# Fitting a nanobody to an EthD domain

A proline set within a helix is the most distinctive residue of this site on a bacterial EthD domain-containing protein. Arginines and nonpolar residues surround it, and a loop leads on to a neighbouring strand. Every structure and binding verdict here is a prediction from a modelled interface, not a measurement.

Target sequence: MIKISFLYPHSKGGKFDMDYYLQRHMPRAIALFGAHPGYRGVAVERGLGAGAPGSDPAFTVMCHFLFESVPDFVAAAKAAGNELQLDIPNYTDAVPVVQISEVLTIG

Starting nanobody: QLQLVESGGGLVQAGGSMRLSCAASGSIDFPVQGWHRQAPGKQRELVAAIWGRDTLYDDSVKGRFTISRDNTKNTVYLQMNSLKVEDTAVYYCARYGERSGLYKAYWGQGTQVTVSS

Predicted starting complex, target first:
């Protein structure tokens, strides 16, 4: 099982429209990626802070897709990726950091 | 236990119409609902999805197919008009809902749609 993380860096004065993201963007992403038989789920997280009290989070929002394999994700992203990438400016001026990870433990 | 039951499939001539229904049992909320299809020898593909006031259609069905829902019956519909032979497939309903912090997909058993020339 693999995890694909879209990490939206926090910046002072940066924009992130959470209502659009949750009500318009993510449902579209779920419908497009969820069509693929390798899809296993998605989690969306709001950053609350870093390790120090009162500190800004490193990431305003994180999105984590779970897929059976990298080829499964690549196939889903090929079908859906352009539409979803074009939608990013509608909710944020951040450039997401993308990481693909193997899930080694279940906690 | 969630169960999704598709109905309304069968044989239809090209140019004809058909309506699919998908009823859900259980109490899980499904903000995103859709229809997918799998033609012989092909992978399953999205046909249509609905969430809130938004819809999404595959380009091959735009203007011919309409997704709708009736929340009082916990049912999602696919109205298929101007059917073509290439629409022949097993049609699956899908519901996407949150469980334990994850949005997961839930699938019906499928219903056959056969479009004859």
């Amino acid at each position: 099982m693999i995890k694909i993380s879209f990490l939206y860096p926090h910046s002072k004065g940066g924009k992130f429209d959470m209502d659009y993201y949750l009500q318009r963007h993510m449902p579209r992403a779920i419908a497009l990626f969820g069509a693929h038989p390798g899809y296993r789920g998605v989690a969306v997280e709001r950053g609350l802070g870093a390790g120090a009290p009162g500190s800004d989070p490193a990431f305003t929002v994180m999105c984590h897709f779970l897929f059976e394999s990298v080829p499964d994700f690549v196939a889903a992203a090929k079908a859906a990726g352009n539409e979803l990438q074009l939608d990013i400016p509608n909710y944020t001026d951040a450039v997401p950091v993308v990481q693909i990870s193997e899930v080694l433990t279940i906690g | 236990q969630l169960q999704l039951v598709e109905s309304g499939g069968g044989l239809v001539q090209a140019g004809g119409s058909m309506r699919l229904s998908c009823a859900a049992s259980g109490s899980i909320d499904f903000p995103v609902q859709g229809w997918h299809r799998q033609a012989p020898g092909k992978q399953r593909e999205l046909v249509a999805a609905i969430w809130g006031r938004d819809t999404l259609y595959d380009d091959s069905v735009k203007g011919r197919f309409t997704i709708s829902r009736d929340n009082t019956k916990n049912t999602v519909y696919l109205q298929m008009n101007s059917l073509k032979v290439e629409d022949t497939a097993v049609y699956y309903c899908a519901r996407y809902g949150e469980r334990s912090g994850l949005y997961k997909a839930y699938w019906g058993q499928g219903t056959q749609v056969t479009v004859s020339s």

Numbering is sequential along each chain and follows no antibody scheme. The nanobody's binding loops CDR1 and CDR2 meet the target helix around Pro27, while CDR3 reaches from target Ile30 to the strand at Val42. Substitutions are always in the binder, and the partners they touch belong to the target. Each candidate is built on and compared with the baseline, the best design so far.

## Candidate 1

Problem: In CDR3, Gly101 grazes target Val42 and Ala43, while Tyr103 rests on Ile30 and makes backbone hydrogen bonds with Tyr39 and Val42. What does Gly101Ala+Tyr103Asn do?

Solution: It ranks far lower, with no reliable pose. Asparagine may cover Ile30 poorly, or alanine may restrict a bend that glycine allows.

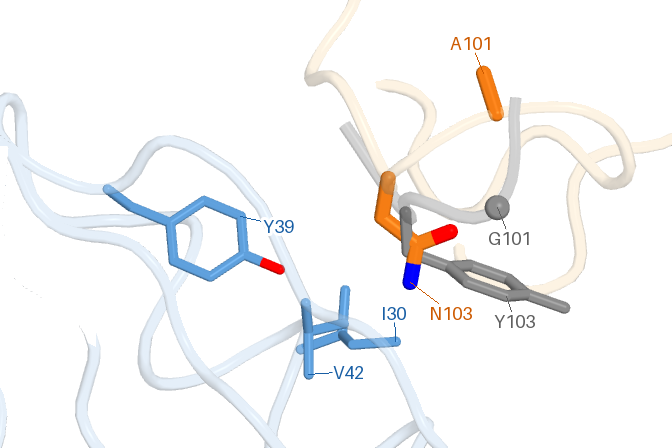
Gly101Ala+Tyr103Asn near target Ile30, Tyr39 and Val42, with old side chains gray, new ones orange and target residues blue. Only one of the repeated predictions is pictured each time, with dashes for its possible hydrogen bonds; a bond that most other predictions lack is treated as absent in the text.

## Candidate 2

Problem: Trp51 in CDR2 lies against target Pro27 and Arg28. Tyr96 in CDR3 touches Ile30 and Gly34, hydrogen bonding to the glycine's backbone. How does Trp51Gln+Tyr96His fare?

Solution: The pair is predicted to be strongly deleterious. No convincing complex emerges, plausibly because smaller, more polar side chains bury less of the helix.

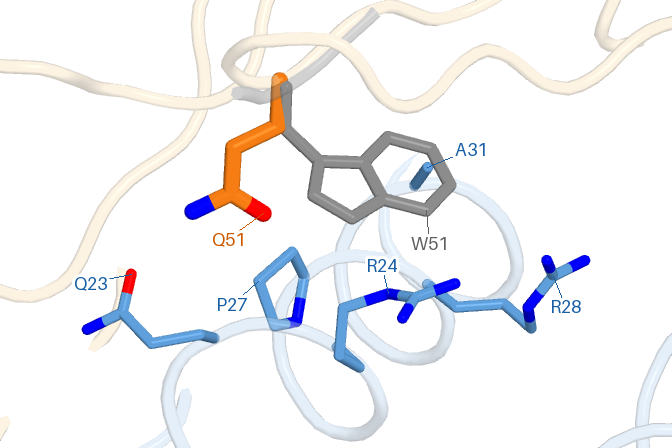
Trp51Gln, overlaid on the earlier pose, near target Pro27 and Arg28.

## Candidate 3

Problem: Tyr96 donates its hydrogen bond to target Gly34, and Ala105, also in CDR3, touches Tyr39. What follows when Tyr96Phe+Ala105Gly removes a hydroxyl and a methyl group?

Solution: The candidate ranks higher and becomes the baseline. Phe96 loses the hydrogen bond but touches Tyr39 as well as Ile30 and Gly34. Gly105 only brushes Tyr39, and binder Val32 gains Ile30 and Ala31. Together, the trims may let the nonpolar surfaces settle closer.

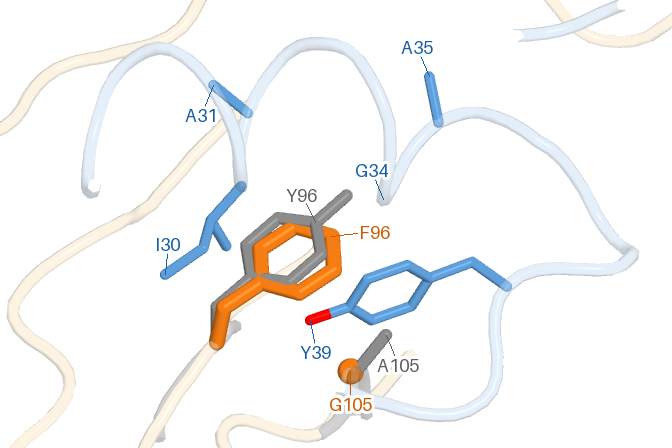
Tyr96Phe+Ala105Gly beside target Ile30, Gly34 and Tyr39.

## Candidate 4

Problem: In CDR2, Asp54 forms a salt bridge with target Arg24, and Leu56 meets Leu32. Where does Asp54Gln+Leu56Val rank?

Solution: It is far inferior by the score. Gln54 touches Arg24 and hydrogen bonds to it, Val56 shifts to Arg28, and binder Leu46 picks up target Leu32. These contacts apparently cannot replace the charge pair, the longer leucine, or both.

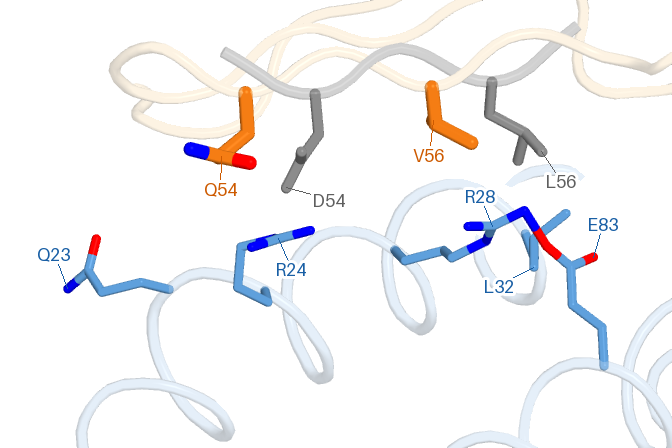
Asp54Gln+Leu56Val with target Arg24, Arg28 and Leu32.

## Candidate 5

Problem: Phe96 sits against target Ile30, Gly34 and Tyr39, while Tyr103 links Ile30, Tyr39 and Val42. What comes of Phe96His+Tyr103Phe?

Solution: It comes out behind in the prediction. His96 keeps only Ile30. Phe103 touches Ile30 and Val42 and retains the backbone pairing with Val42, but loses the bond to Tyr39. Binder Leu102 trades Ala43 for Gly41. A looser hold around Tyr39 may explain the decline.

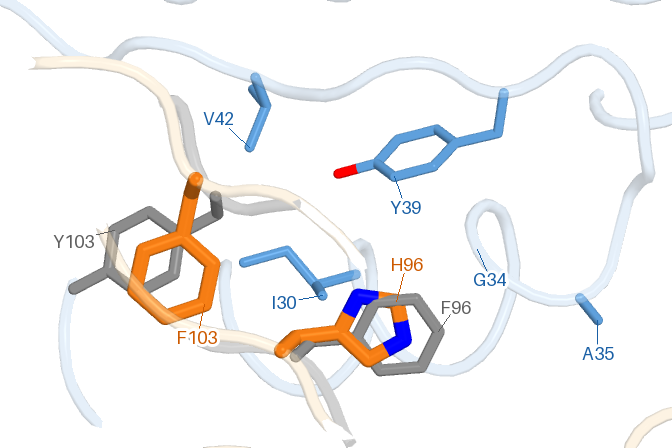
Phe96His+Tyr103Phe among target Ile30, Gly34, Tyr39 and Val42.

## Candidate 6

Problem: Leu56 touches target Leu32, and Phe96 spans Ile30, Gly34 and Tyr39. How does Leu56Ile+Phe96Met compare?

Solution: It ranks much lower and cannot be placed reliably. Both replacements are nonpolar, so shape probably matters: isoleucine branches nearer the backbone, and methionine lacks a rigid, flat ring.

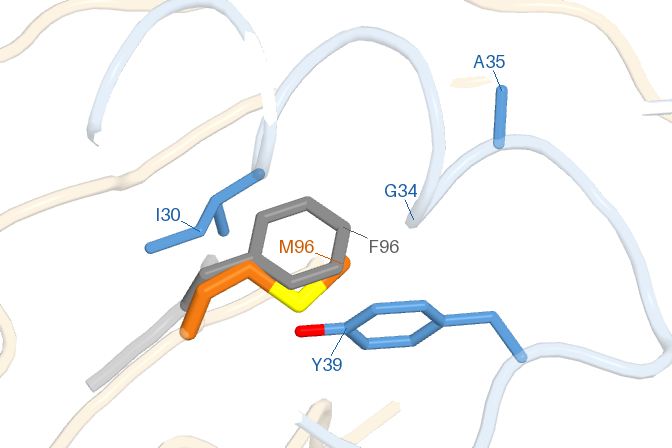
Phe96Met beside target Ile30, Gly34 and Tyr39.

## Candidate 7

Problem: Leu102 in CDR3 lies on target Val42, Ala43 and Leu66, while Gly105 skims Tyr39. What is the effect of Leu102Phe+Gly105His?

Solution: The change is predicted to be very harmful, and the binding geometry becomes uncertain. Either new ring could crowd CDR3 against the target.

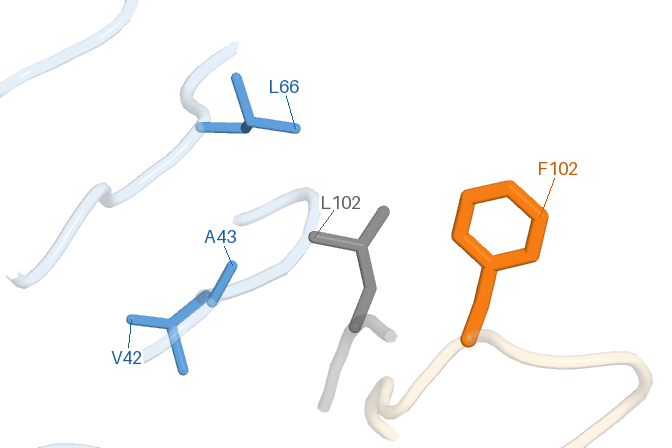
Leu102Phe, overlaid on the earlier pose, with target Val42, Ala43 and Leu66.

## Candidate 8

Problem: Val32 in CDR1 nestles among target Pro27, Ile30 and Ala31, sharing Ile30 with binder Phe96. What happens with Val32His+Phe96His?

Solution: This candidate falls far behind in the prediction, without a dependable pose. The histidines likely bring polar nitrogens onto a patch with few hydrogen-bond partners.

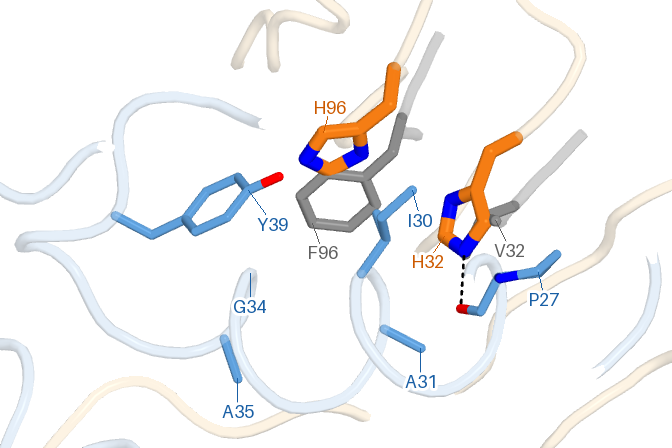
Val32His+Phe96His facing target Pro27, Ile30, Ala31 and Tyr39.

## Candidate 9

Problem: Phe96 adjoins target Gly34, and Leu102 covers Val42, Ala43 and Leu66. How does Phe96Tyr+Leu102Met perform?

Solution: It is predicted to be neutral, so the baseline stays. Tyr96 keeps the ring's contacts and regains the Gly34 hydrogen bond, while Met102 keeps leucine's partners and adds Gly41. Both seem tolerated, although opposing effects could cancel.

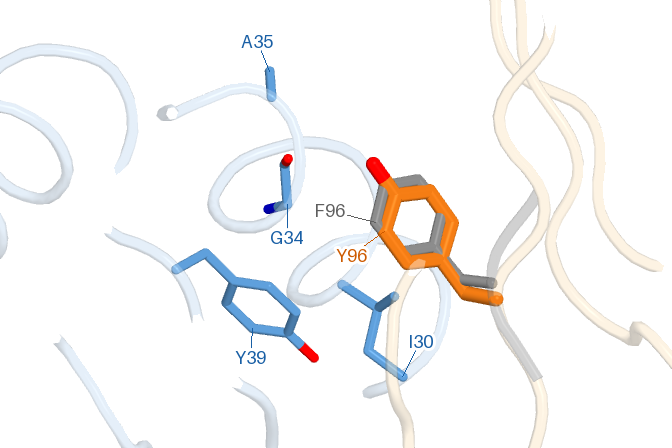
Phe96Tyr near target Ile30, Gly34 and Tyr39.

## Candidate 10

Problem: Phe96 contacts target Ile30, Gly34 and Tyr39, whereas Glu98 in CDR3 has no steady partner. Where does Phe96His+Glu98Arg land?

Solution: It ranks lower. His96 touches the same residues, Arg98 finds no lasting contact, and binder Leu102 adds Gly41. Histidine's polarity may suit this patch less well, though the charge reversal could also contribute.

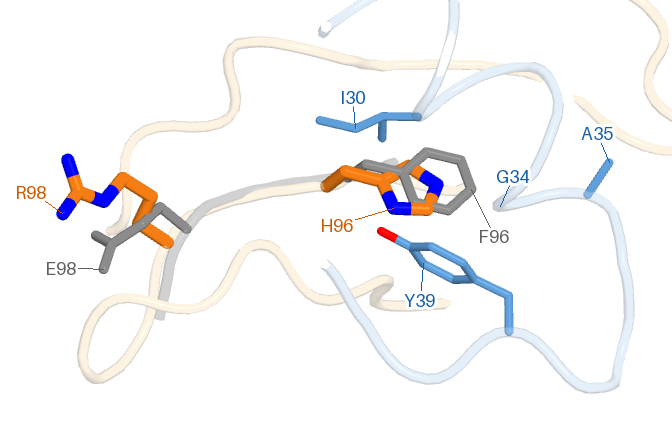
Phe96His+Glu98Arg with target Ile30, Gly34 and Tyr39.

## Candidate 11

Problem: Phe96 leans on target Tyr39, which Gly105 just reaches. What results from Phe96Tyr+Gly105Tyr?

Solution: By the score it is much inferior, and no trustworthy pose appears. Since Tyr96 is accommodated in candidate 9, suspicion falls on position 105, where a large ring may not fit.

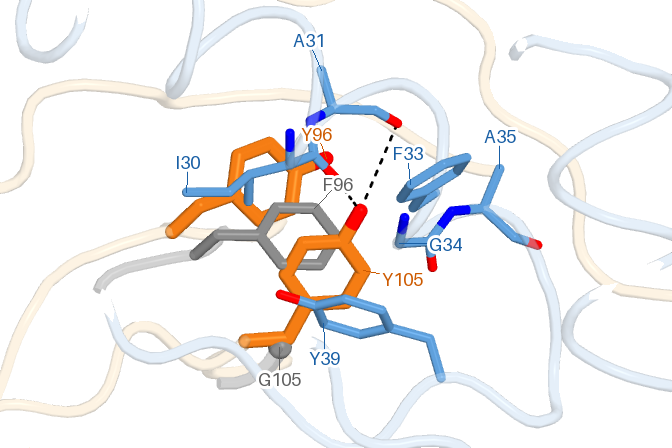
Phe96Tyr+Gly105Tyr near target Ile30, Phe33, Gly34 and Tyr39.

## Candidate 12

Problem: Neither Gln33 in CDR1 nor Glu98 in CDR3 steadily touches the target. What does Gln33Ser+Glu98Arg do?

Solution: The pair is predicted to be beneficial, and both substitutions join the baseline. Neither new residue makes a steady contact, though binder Tyr103 now also rests against target Val42. The contacts do not readily explain the gain, which may reflect a shift in loop shape.

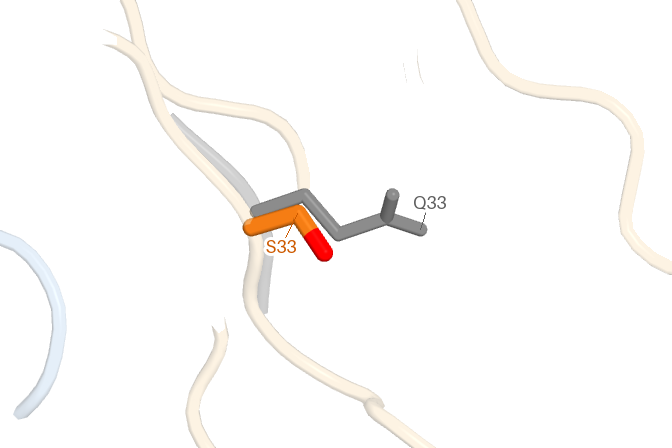
Gln33Ser, with no target residue close enough to draw.

## Candidate 13

Problem: Trp51 now covers target Pro27, Arg28 and Ala31, and Leu102 meets Val42, Ala43 and Leu66. How does Trp51Asn+Leu102Trp fare?

Solution: It ranks far below the baseline and has no well-defined pose. Asparagine probably leaves the helix uncovered, while tryptophan may be too bulky against the strands.

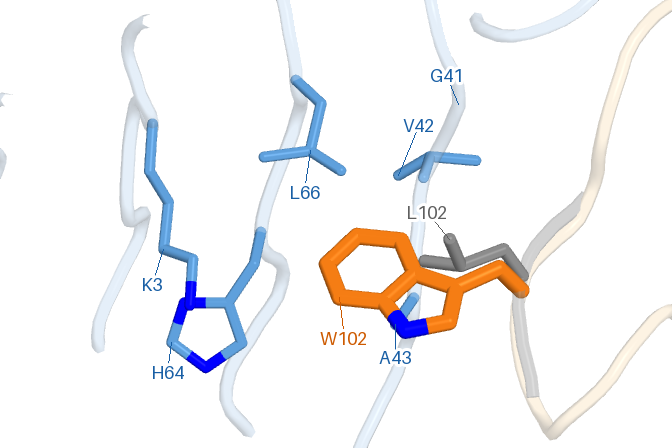
Leu102Trp among target Val42, Ala43, His64 and Leu66.

## Candidate 14

Problem: Asp29 and Pro31 in CDR1 both lack a steady target partner. What follows from Asp29Thr+Pro31Leu?

Solution: It comes out ahead in the prediction, and both substitutions carry forward. Leu31 reaches target Pro27, extending the nonpolar cover over the helix. That contact is a plausible cause, but removing the proline's constraint or the aspartate's charge may also help.

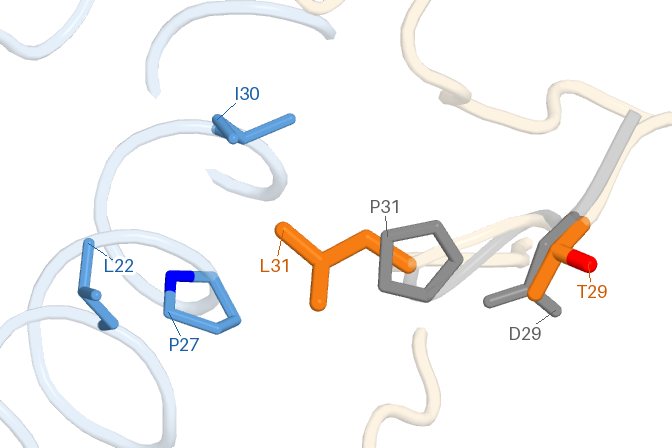
Asp29Thr+Pro31Leu near target Leu22, Pro27 and Ile30.

## Candidate 15

Problem: Val32 touches target Pro27, Ile30 and Ala31, while Tyr103 bridges Ile30 and Val42. What is the verdict on Val32Trp+Tyr103Ile?

Solution: It is predicted to be highly deleterious, leaving the nanobody's placement unclear. Tryptophan may overfill valine's space, and isoleucine may not span the gap between helix and strand.

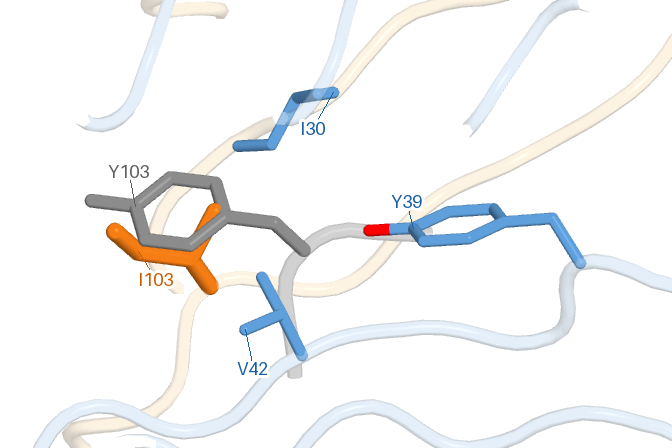
Tyr103Ile beside target Ile30, Tyr39 and Val42.

## Candidate 16

Problem: Gly101 lightly touches target Val42 and Ala43, and Leu102 covers both along with Leu66. How does Gly101His+Leu102Val compare?

Solution: The candidate is inferior by the score. His101 still makes only glancing contact, and Val102 touches Gly41 and Val42 but loses Ala43 and Leu66. Valine seems too short, though histidine may share the cost.

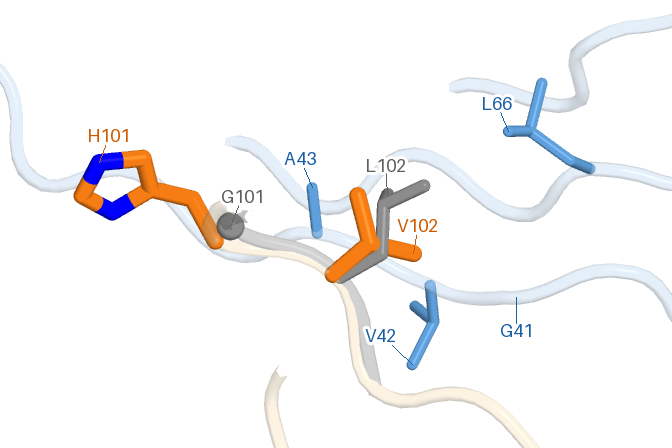
Gly101His+Leu102Val with target Gly41, Val42, Ala43 and Leu66.

## Candidate 17

Problem: Val32 and Trp51 both press against target Pro27 and Ala31, and Trp51 also meets Arg28. What does Val32Asn+Trp51Asp yield?

Solution: It trails far behind in the prediction, with no credible complex. Aspartate could in principle pair with Arg28, but the lost nonpolar packing probably outweighs any such attraction.

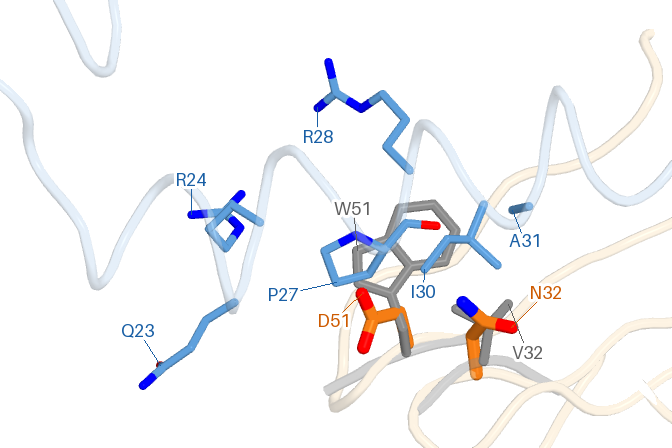
Val32Asn+Trp51Asp, overlaid on the earlier pose, near target Pro27, Arg28, Ile30 and Ala31.

## Candidate 18

Problem: Binder Leu31 and Val32 share target Pro27, with Val32 also touching Ile30 and Ala31. Where does Leu31Val+Val32Trp rank?

Solution: It ranks much lower, and its pose is unresolved. As in candidate 15, Trp32 may crowd the helix, although neither candidate tests it alone.

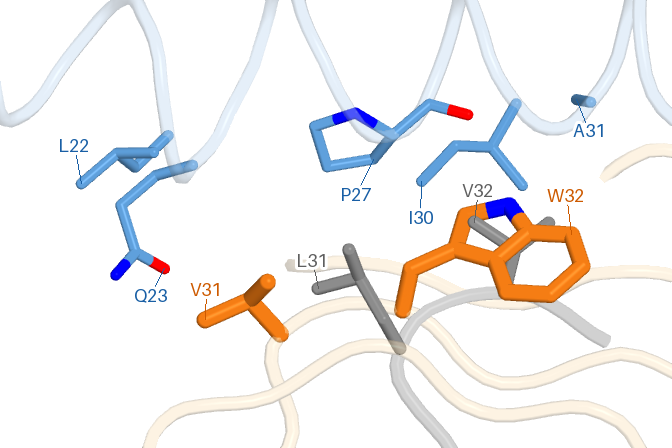
Leu31Val+Val32Trp beside target Pro27, Ile30 and Ala31.

## Candidate 19

Problem: Asp54 pairs with target Arg24, and Leu56 rests on Leu32. What is the effect of Asp54Phe+Leu56Phe?

Solution: The substitutions are predicted to be severely harmful, and no reliable arrangement emerges. Phenylalanine cannot form the salt bridge, and the rings may also crowd CDR2.

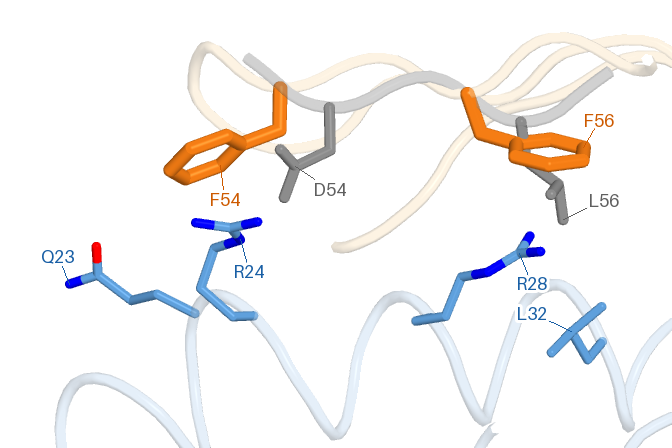
Asp54Phe+Leu56Phe near target Arg24, Arg28 and Leu32.

## What this target wants from a binder

Candidate 14 is the best design overall and ranks far higher than the start, with a confidently modelled interface. It carries Tyr96Phe+Ala105Gly, Gln33Ser+Glu98Arg and Asp29Thr+Pro31Leu.

Final nanobody: QLQLVESGGGLVQAGGSMRLSCAASGSITFLVSGWHRQAPGKQRELVAAIWGRDTLYDDSVKGRFTISRDNTKNTVYLQMNSLKVEDTAVYYCARFGRRSGLYKGYWGQGTQVTVSS

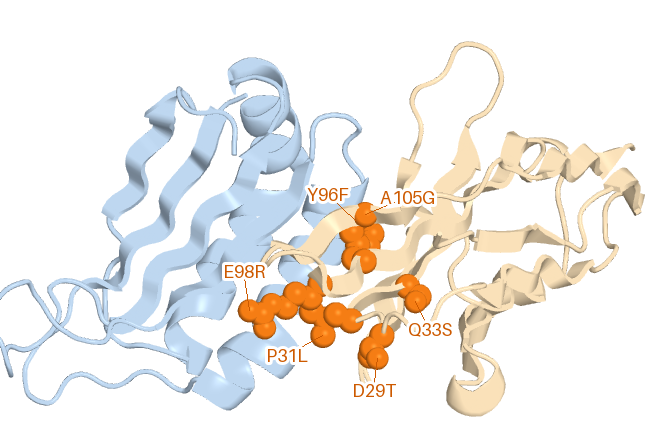
The final complex, with the target pale blue, the binder pale orange and side chains that differ from the start as orange spheres.

Because the substitutions come in pairs, preferences at single positions are inferences. Over the target helix, the predictions favor a closely fitted nonpolar surface: binder Leu31, compact Val32 and broad Trp51 around target Pro27, and phenylalanine or tyrosine at binder position 96 against Ile30, Gly34 and Tyr39. They favor keeping binder Asp54 opposite Arg24 and Leu56 against Leu32. Framework His36 touches target Ala35 but is untested.

Along the strands, the predictions favor leucine or methionine at binder position 102, long enough to reach target Leu66, and Tyr103 with its backbone bonds to Tyr39 and Val42. Binder positions 101 and 105 appear best kept small, and residues without steady target contacts are worth varying.

The predictions argue against polar replacements at binder positions 32 and 51, histidine at 96, loss of the charge at 54, and bulky rings at 32, 56, 102 or 105.